Designing a minibinder against a T9SS type A sorting domain-containing protein

Our target is a T9SS type A sorting domain-containing protein from Flavobacteriales, with this sequence: MRLLSALLLGLMPVLAFGQSHSIDEHELFMSGTVEDIDININTYYNAIDAVQVEWTIVEADIPEGWEFSFCFPNCHPIGVVEANAQFPAASEQYLNCHVYPNGIAGEGILRMQLTTNGAAQDTVTWHASIDAVSGIDHRLTAGIQAFPVPCVGQLQLEGIPAGATVVLQDHAGATVRKLRVTSAQRNVIDKLTPGAYILTTTLDGQIVDRRRILSL

Our starting minibinder has this sequence: MTKEEAIEIVEKEYKIFIKAMKKAGITGDSEIYDDFKDNGANIYLKLEKEGIDIKYRFLYNLFIEILQEL

Backbone model:
């Protein structure tokens, strides 16, 4: 009790000086379902002065089988729980936590401790909640996929229902490709010149998917 | 196909994507991954459907390794 009171009194004079950093949000909340591969939410670490930052994950109270990774601002592999970075003065640094539920519902927290310039300590906590039942409308037209985006001259199409018509239009609205899907085969659009396109899938006279495509 | 063959194909796809993003002037790691992650999730699900036992952890770490290498 008295040691905590002495520490609080010792900190009051320091609060009269400017800080070397700030963090926009110290508590973050994200949610998803067991069908999600990756859920994430970011905050920002603001370097006011030029700083050296050491960070470590001091708590990972999560369901067994969840995995996680961090971007600060560069993305680290899964398994990295500590690192350091240097940031220039007057810079804003992306700080993101990714959780990979691996089909496992539950709730948990991940807590990062940050030490700036060997002295100033701060903490960011991510709360994650994964439901067993999907509450998200995925447009039951289902696994219609177009990838990669951006593409390099070639676009793969999957999950297009048989009988659908796929139209690709350029930025001027001109149709540059049209195909009728007759089976569950993989469909490929190749030799796309660089540019932006709109991909429209129509089934039984109704648009069931529409997305932007970028060819580089 | 074998697991090793699938990884080789995925590695080629990841390199093509990352080089294209960097050529377009998009060089931030998190920005590149955020644009890719839906397609990366679909690659994982496709491999799973074909019976190829590769964990998402390995695909993610492979993507990050290539992203930082290039």
């Amino acid at each position: 009790m008295r040691l905590l009171s002495a520490l609080l009194l010792g900190l009051m004079p320091v609060l009269a000086f400017g800080q070397s950093h700030s963090i926009d949000e110290h508590e973050l909340f994200m949610s998803g379902t067991v069908e999600d591969i990756d859920i994430n939410i970011n905050t920002y670490y603001n370097a006011i002065d030029a700083v050296q930052v050491e960070w470590t994950i001091v708590e990972a109270d999560i369901p067994e089988g969840w995995e996680f990774s961090f971007c600060f601002p560069n993305c680290h592999p899964i398994g990295v729980v500590e690192a350091n970075a240097q940031f220039p003065a007057a810079s804003e640094q992306y700080l993101n936590c990714h959780v990979y539920p691996n089909g496992i519902a539950g709730e948990g927290i991940l807590r990062m401790q940050l030490t700036t310039n060997g002295a100033a300590q701060d903490t960011v906590t991510w709360h994650a909640s994964i439901d067993a039942v999907s509450g998200i409308d995925h447009r039951l037209t289902a696994g219609i996929q177009a990838f990669p985006v951006p593409c390099v001259g070639q676009l793969q199409l999957e999950g297009i229902p048989a009988g659908a018509t796929v139209v690709l239009q350029d930025h001027a609205g001109a149709t540059v490709r049209k195909l009728r899907v007759t089976s569950a085969q993989r469909n490929v659009i190749d030799k796309l010149t660089p540019g932006a396109y709109i991909l429209t899938t129509t089934l039984d006279g109704q648009i069931v998917d529409r997305r932007r495509i970028l060819s580089l | 196909m074998t697991k090793e063959e699938a990884i080789e194909i995925v590695e080629k796809e990841y390199k093509i994507f990352i080089k294209a993003m960097k050529k377009a002037g998009i060089t931030g790691d998190s920005e590149i991954y955020d644009d890719f992650k839906d397609n990366g999730a679909n690659i994982y699900l496709k491999l799973e459907k074909e019976g190829i036992d590769i964990k998402y952890r390995f695909l993610y770490n492979l993507f990050i390794e290539i992203l930082q290498e290039l």

Every structure and binding effect here is inferred by computation, and none is measured.

1. We begin with D to E at position 29, in the binder's second helix, and it is likely an improvement. The aspartate rests against target N74 and C75. Glutamate stays against N74 and makes a hydrogen bond to the backbone of C75, presumably because its extra methylene carries the same acidic group a little farther. This candidate becomes the current lead.

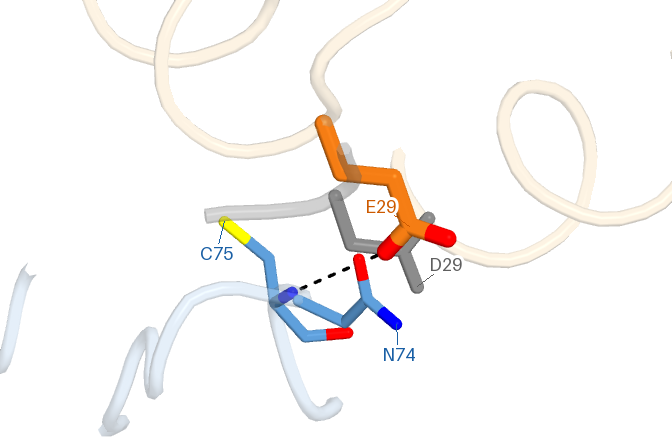
D to E at position 29 beside target N74 and C75, with the old side chain gray, the new one orange and target residues blue. Here and below, any dashes link polar atoms that lie close in one sampled model; the description keeps to bonds found in a majority of the models.

2. Next comes Y to D at position 60, in the third helix. So, this candidate versus the current lead: it is predicted to bind far more weakly. The tyrosine lies against target S69, P77, I78 and Y100, and hydrogen bonds to S69 and the backbone of H76. With aspartate, the binder cannot be placed reliably on the target. A short, charged side chain probably cannot fill a partly nonpolar site that suits a ring with a polar tip. We keep the tyrosine.

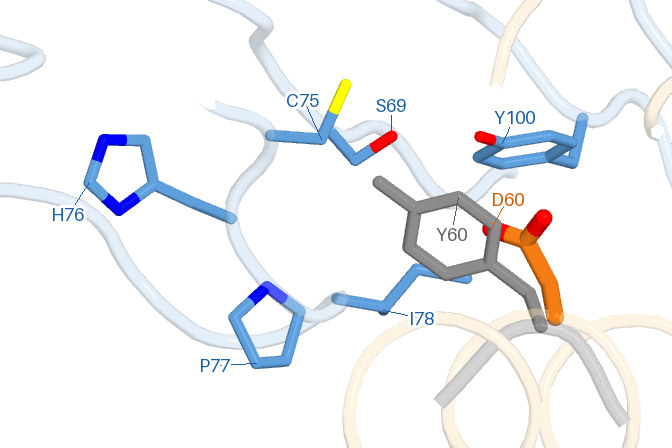
Y to D at position 60, overlaid on the earlier pose, with target S69, H76, P77, I78 and Y100.

3. Introducing A to H at position 24 and N to D at position 39 sharply lowers the predicted affinity. Binder A24, in the first helix, only grazes target L214, while N39, in the second, touches target V149 and hydrogen bonds to its backbone. Neither replacement holds a lasting contact. The binder shifts, losing the salt bridge from its D35 to target R212 and the contacts of its F17 and N61 with target P150 and I78. Aspartate lacks asparagine's hydrogen bond donor, which may matter, but histidine could also be responsible. We keep neither.

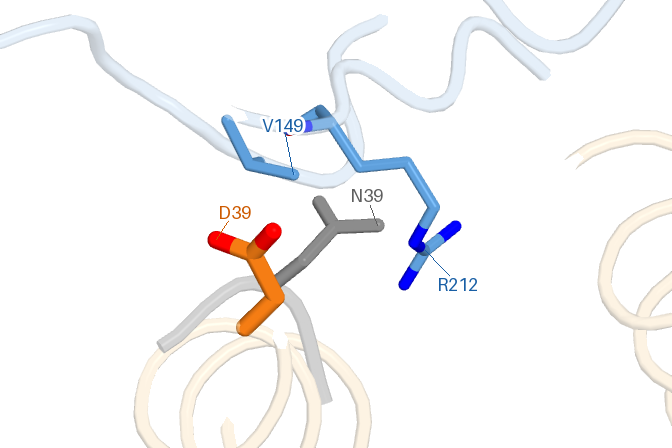
N to D at position 39, with the old binder overlaid on the new pose, near target V149 and R212.

4. Judged against the current lead, E to Q at position 29 confers diminished predicted binding. Glutamine preserves both the contact with target N74 and the hydrogen bond to the C75 backbone, although binder N61 stops leaning on target I78. The negative charge may be useful here, but the unchanged local contacts do not explain why. Glutamate stays.

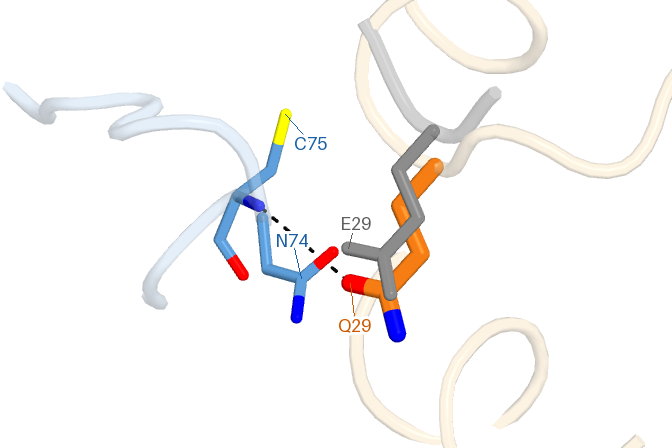
E to Q at position 29, with target N74 and C75.

5. Once we make G to S at position 28 and S to G at position 30, the binder is expected to grip more tightly than the current lead. In the second helix, binder S30 sits against target C71 and Y94; glycine instead makes a backbone-to-backbone hydrogen bond with target P73. Removing the side chain may let the main chains approach. The new S28, in a loop, just brushes target P73 and Y94. Binder E31 gains contact with Y94, while N61 and I64 lose packing against target I78 and P77. We cannot divide the credit, and both substitutions enter the current lead.

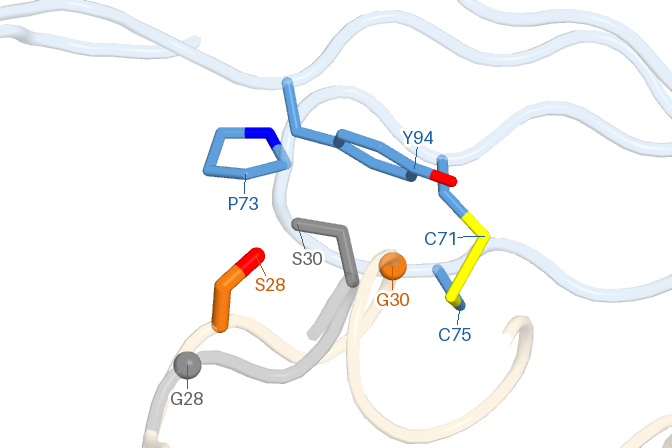
G to S at position 28 and S to G at position 30, with target C71, P73, C75 and Y94.

6. The pairing of E to P at position 31 with K to A at position 55 is likely a major setback. Binder E31, in the second helix, rests on target Y94 and forms a salt bridge with target R212, whereas K55, in a loop, has no regular partner on the target. The candidate yields no dependable bound structure. Proline cannot make that salt bridge, but this does not tell us which substitution does the damage. Both are dropped.

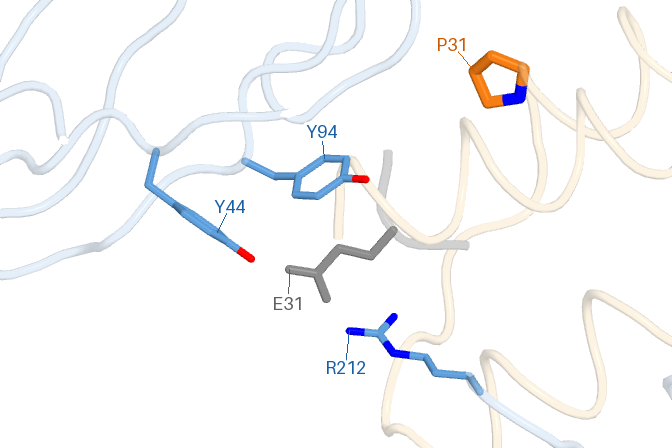
E to P at position 31, overlaid on the earlier pose, with target Y44, Y94 and R212.

7. Now take E to P at position 31 with D to Y at position 34. This candidate versus the current lead: its computed binding is far weaker. Beyond the contacts of binder E31, we disturb D34, which touches and hydrogen bonds to target Y94. No trustworthy arrangement emerges. A bulky ring may crowd a place suited to a small polar group, though its effect is not isolated. The current lead stands.

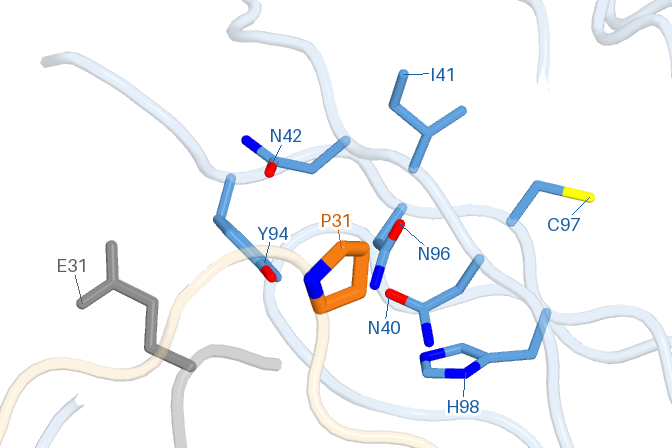
E to P at position 31, overlaid on the earlier pose, with target residues including N40, Y94, N96 and H98.

8. Introducing E to W at position 31 and I to Q at position 64 greatly lowers the modelled affinity. Binder E31 engages target Y94 and R212, and I64, in the third helix, covers target C75. The new contacts are too uncertain to read. Tryptophan may be too large, or glutamine too polar for the cysteine's surface. We discard the pair.

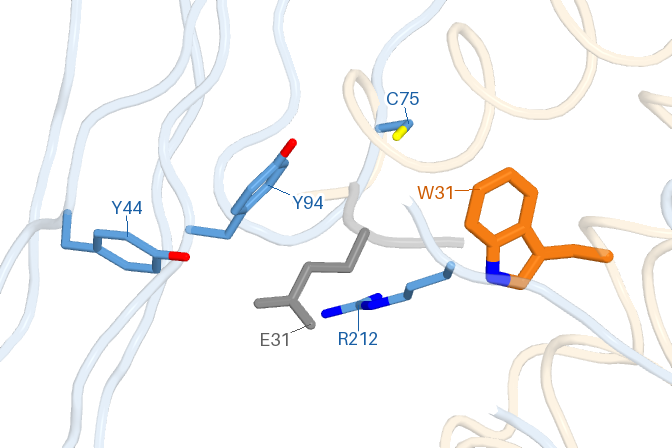
E to W at position 31, overlaid on the earlier pose, with target Y44, C75, Y94 and R212.

9. Against the current lead, E to N at position 31 with Y to F at position 33 confers much poorer predicted binding. Binder Y33, in the second helix, lies against target H98 and hydrogen bonds to target D38. Phenylalanine lacks the hydroxyl for that bond, and asparagine lacks the charge to pair with target R212. Either substitution could contribute, and the candidate's placement is unclear. Neither goes forward.

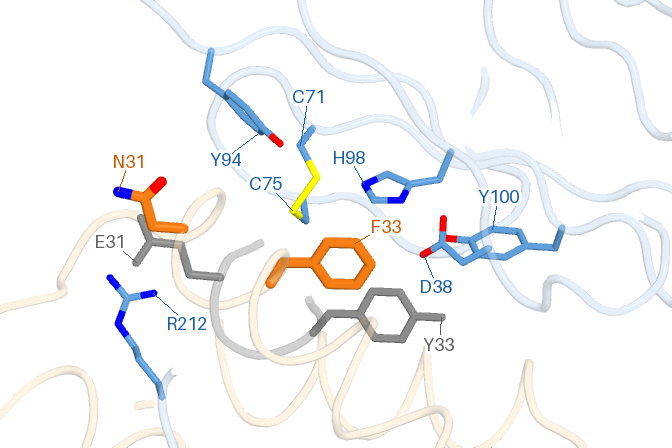
E to N at position 31 and Y to F at position 33, with target D38, Y94, H98 and R212.

10. With E to Q at position 29 and Y to R at position 44, the binder is expected to grip far more loosely than the current lead. Binder E29 meets target N74 and C75, and binder Y44, in the second helix, rests on target I37. No convincing complex forms. Glutamine alone costs less, so arginine probably adds to the harm by offering a charge to a hydrophobic neighbour. We leave both behind.

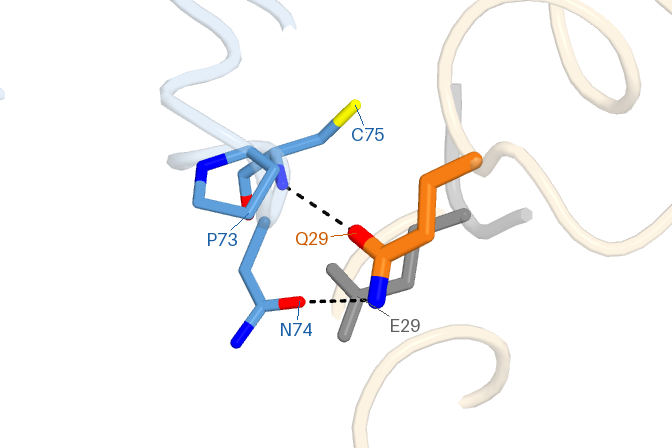
E to Q at position 29, with target P73, N74 and C75.

11. Combining D to E at position 34 with N to F at position 39 is likely a large step backward. Binder D34 hydrogen bonds to target Y94, and N39 to the backbone of target V149. The candidate has no well-defined position on the target. Glutamate may overreach its partner, and phenylalanine cannot replace an amide's hydrogen bonding. The original residues stay.

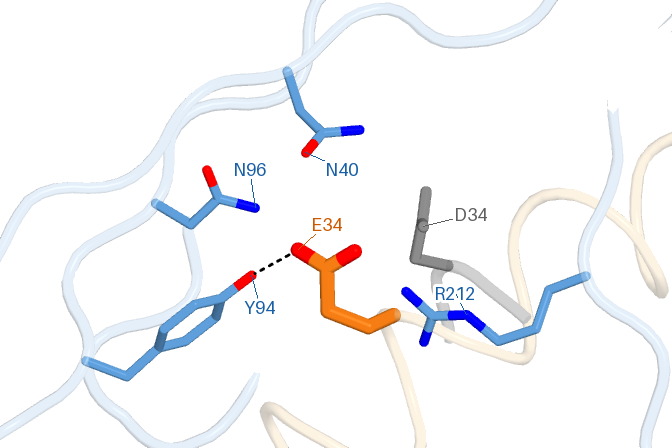
D to E at position 34, with target N40, Y94, N96 and R212.

12. Consider A to V at position 20 with Y to K at position 33. Set beside the current lead, this candidate is predicted to bind much more weakly. Binder A20, in the first helix, touches target L214, and Y33 engages target D38 and H98. Lysine could in principle pair with D38, but no reliable structure supports that. Losing the ring or adding valine's bulk may be the problem, and we adopt neither.

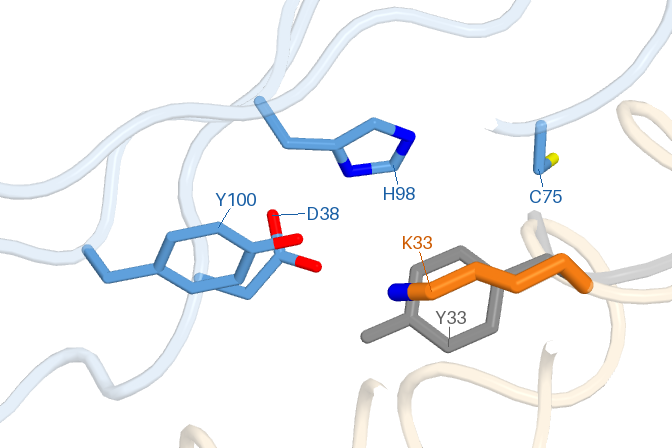
Y to K at position 33, overlaid on the earlier pose, with target D38, C75, H98 and Y100.

13. Introducing A to L at position 24 and E to Q at position 31 steeply reduces the computed affinity. Binder A24 now only skims target H171 and A196, and leucine may need more room than it has. Glutamine keeps the shape of binder E31 but gives up its salt bridge to target R212. With the bound arrangement unresolved, so is the cause. The current lead is unchanged.

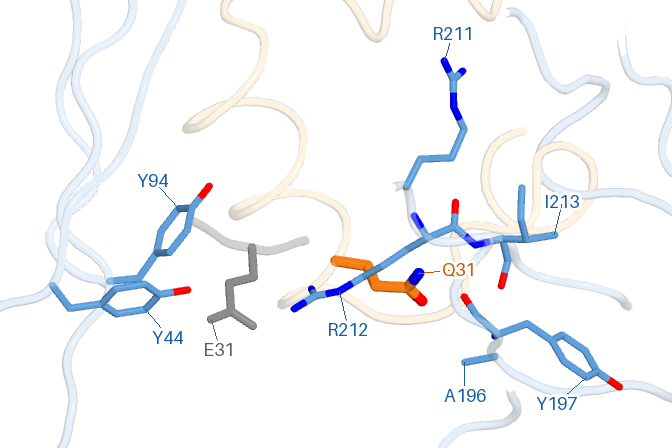
E to Q at position 31, overlaid on the earlier pose, with target residues including Y94, A196 and R212.

14. Judged against the current lead, D to E at position 35 with N to M at position 61 confers weaker predicted binding. Binder D35, in the second helix, forms a salt bridge with target R212, yet glutamate finds no stable partner, suggesting that length matters as well as charge. In the third helix, methionine retains asparagine's contact with target P77, while binder R57 loses its packing against target E67. Either substitution may be responsible, and both are set aside.

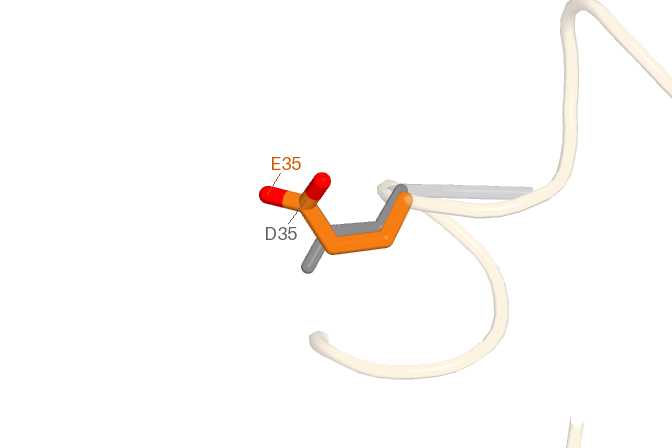
D to E at position 35, with the old binder overlaid on the new pose and no target residue near enough to draw.

15. Once E to L at position 29 and Y to S at position 60 are made, we expect a far looser grip than the current lead's. Leucine cannot reproduce glutamate's hydrogen bond to target C75, and serine is too small to span target S69, P77 and I78 as tyrosine does. No credible bound structure results. This fits a need for the ring at position 60, without isolating it. We keep neither.

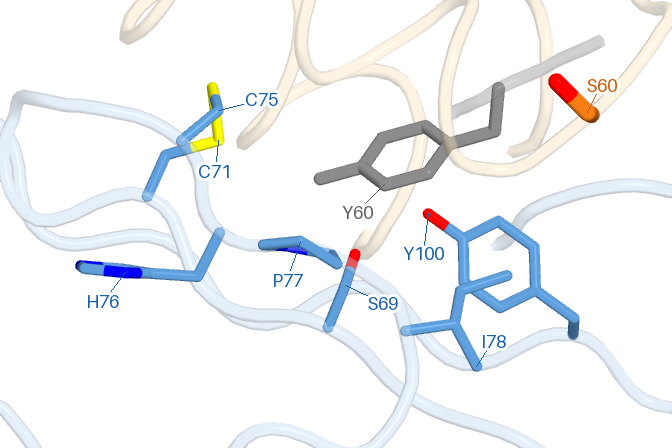
Y to S at position 60, overlaid on the earlier pose, with target residues including S69, H76, P77 and I78.

16. Making E to K at position 5 together with I to L at position 43 is likely a setback. These positions, in the first and second helices, have no persistent contact with the target before or after. The interface offers no explanation, and the current lead stays.

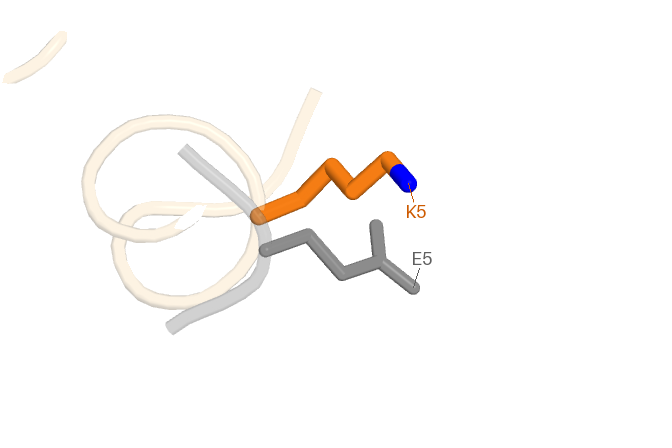
E to K at position 5, with no target residue near enough to draw.

17. Now take E to P at position 31 with G to L at position 40, both in the second helix. So, this candidate versus the current lead: it is predicted to bind more tightly. Proline stays against target Y94 while surrendering the salt bridge to target R212, and neither residue at position 40 steadily contacts the target. Leucine favors a helix more than glycine does and may stabilize the binder, but neither substitution is tested alone. Proline's earlier losses therefore seem to depend on what accompanies it. Both substitutions enter the current lead.

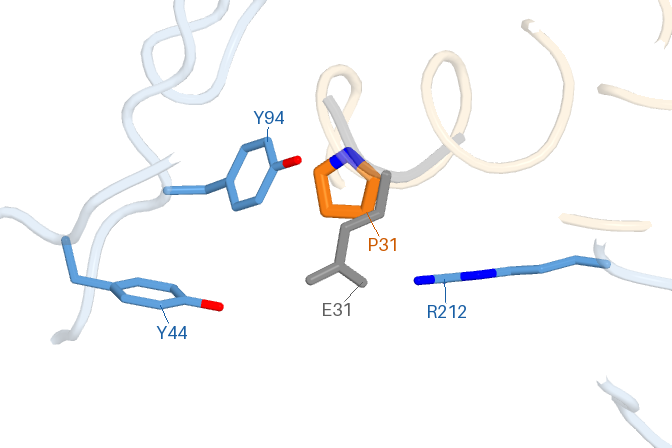
E to P at position 31, with target Y44, Y94 and R212.

That candidate is our best overall, predicted to bind far better than the start. It carries G to S at position 28, D to E at 29, S to G at 30, E to P at 31 and G to L at 40.

Here is its sequence: MTKEEAIEIVEKEYKIFIKAMKKAGITSEGPIYDDFKDNLANIYLKLEKEGIDIKYRFLYNLFIEILQEL

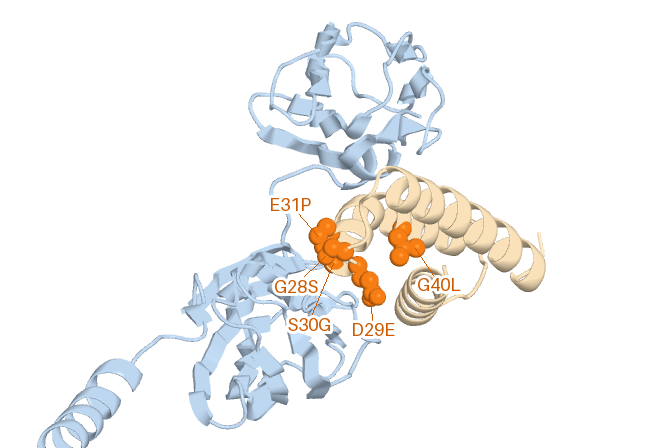
The whole final complex, with the target pale blue, the binder pale orange and side chains that differ from the start as orange spheres.

So what does this target want? The predictions favor a binder that hydrogen bonds to the backbone of the target loop from P73 to I78. In our best design, binder G30 reaches P73, E29 and Q68 reach C75, Y60 reaches H76, and N61 reaches I78. The clearest preferences, from single substitutions, are for glutamate over aspartate or glutamine at position 29, and for tyrosine over aspartate at 60.

Around that loop, the evidence comes from modelled contacts and paired substitutions, so it is less direct. It favors tyrosine at binder position 33 for target D38 and H98, and at 44 for target I37. Short acids suit position 34, facing target Y94, N96 and H98, and position 35, facing target R212. Asparagine suits position 39, where it ends up hydrogen bonded to target R211. Binder R57 pairs with target E67, and binder I64 covers target C75. Nonpolar residues at binder positions 16, 17, 20 and 21 meet the patch of target V149, P150 and L214. Proline at 31 is favored alongside leucine at 40, so the salt bridge from 31 is dispensable in that setting.

The predictions argue against stripping the interface tyrosines of their rings or hydroxyls, lengthening the short acids, or putting polar groups where nonpolar surfaces meet. They also caution against assuming that a substitution is harmless because it is conservative or lies away from the target.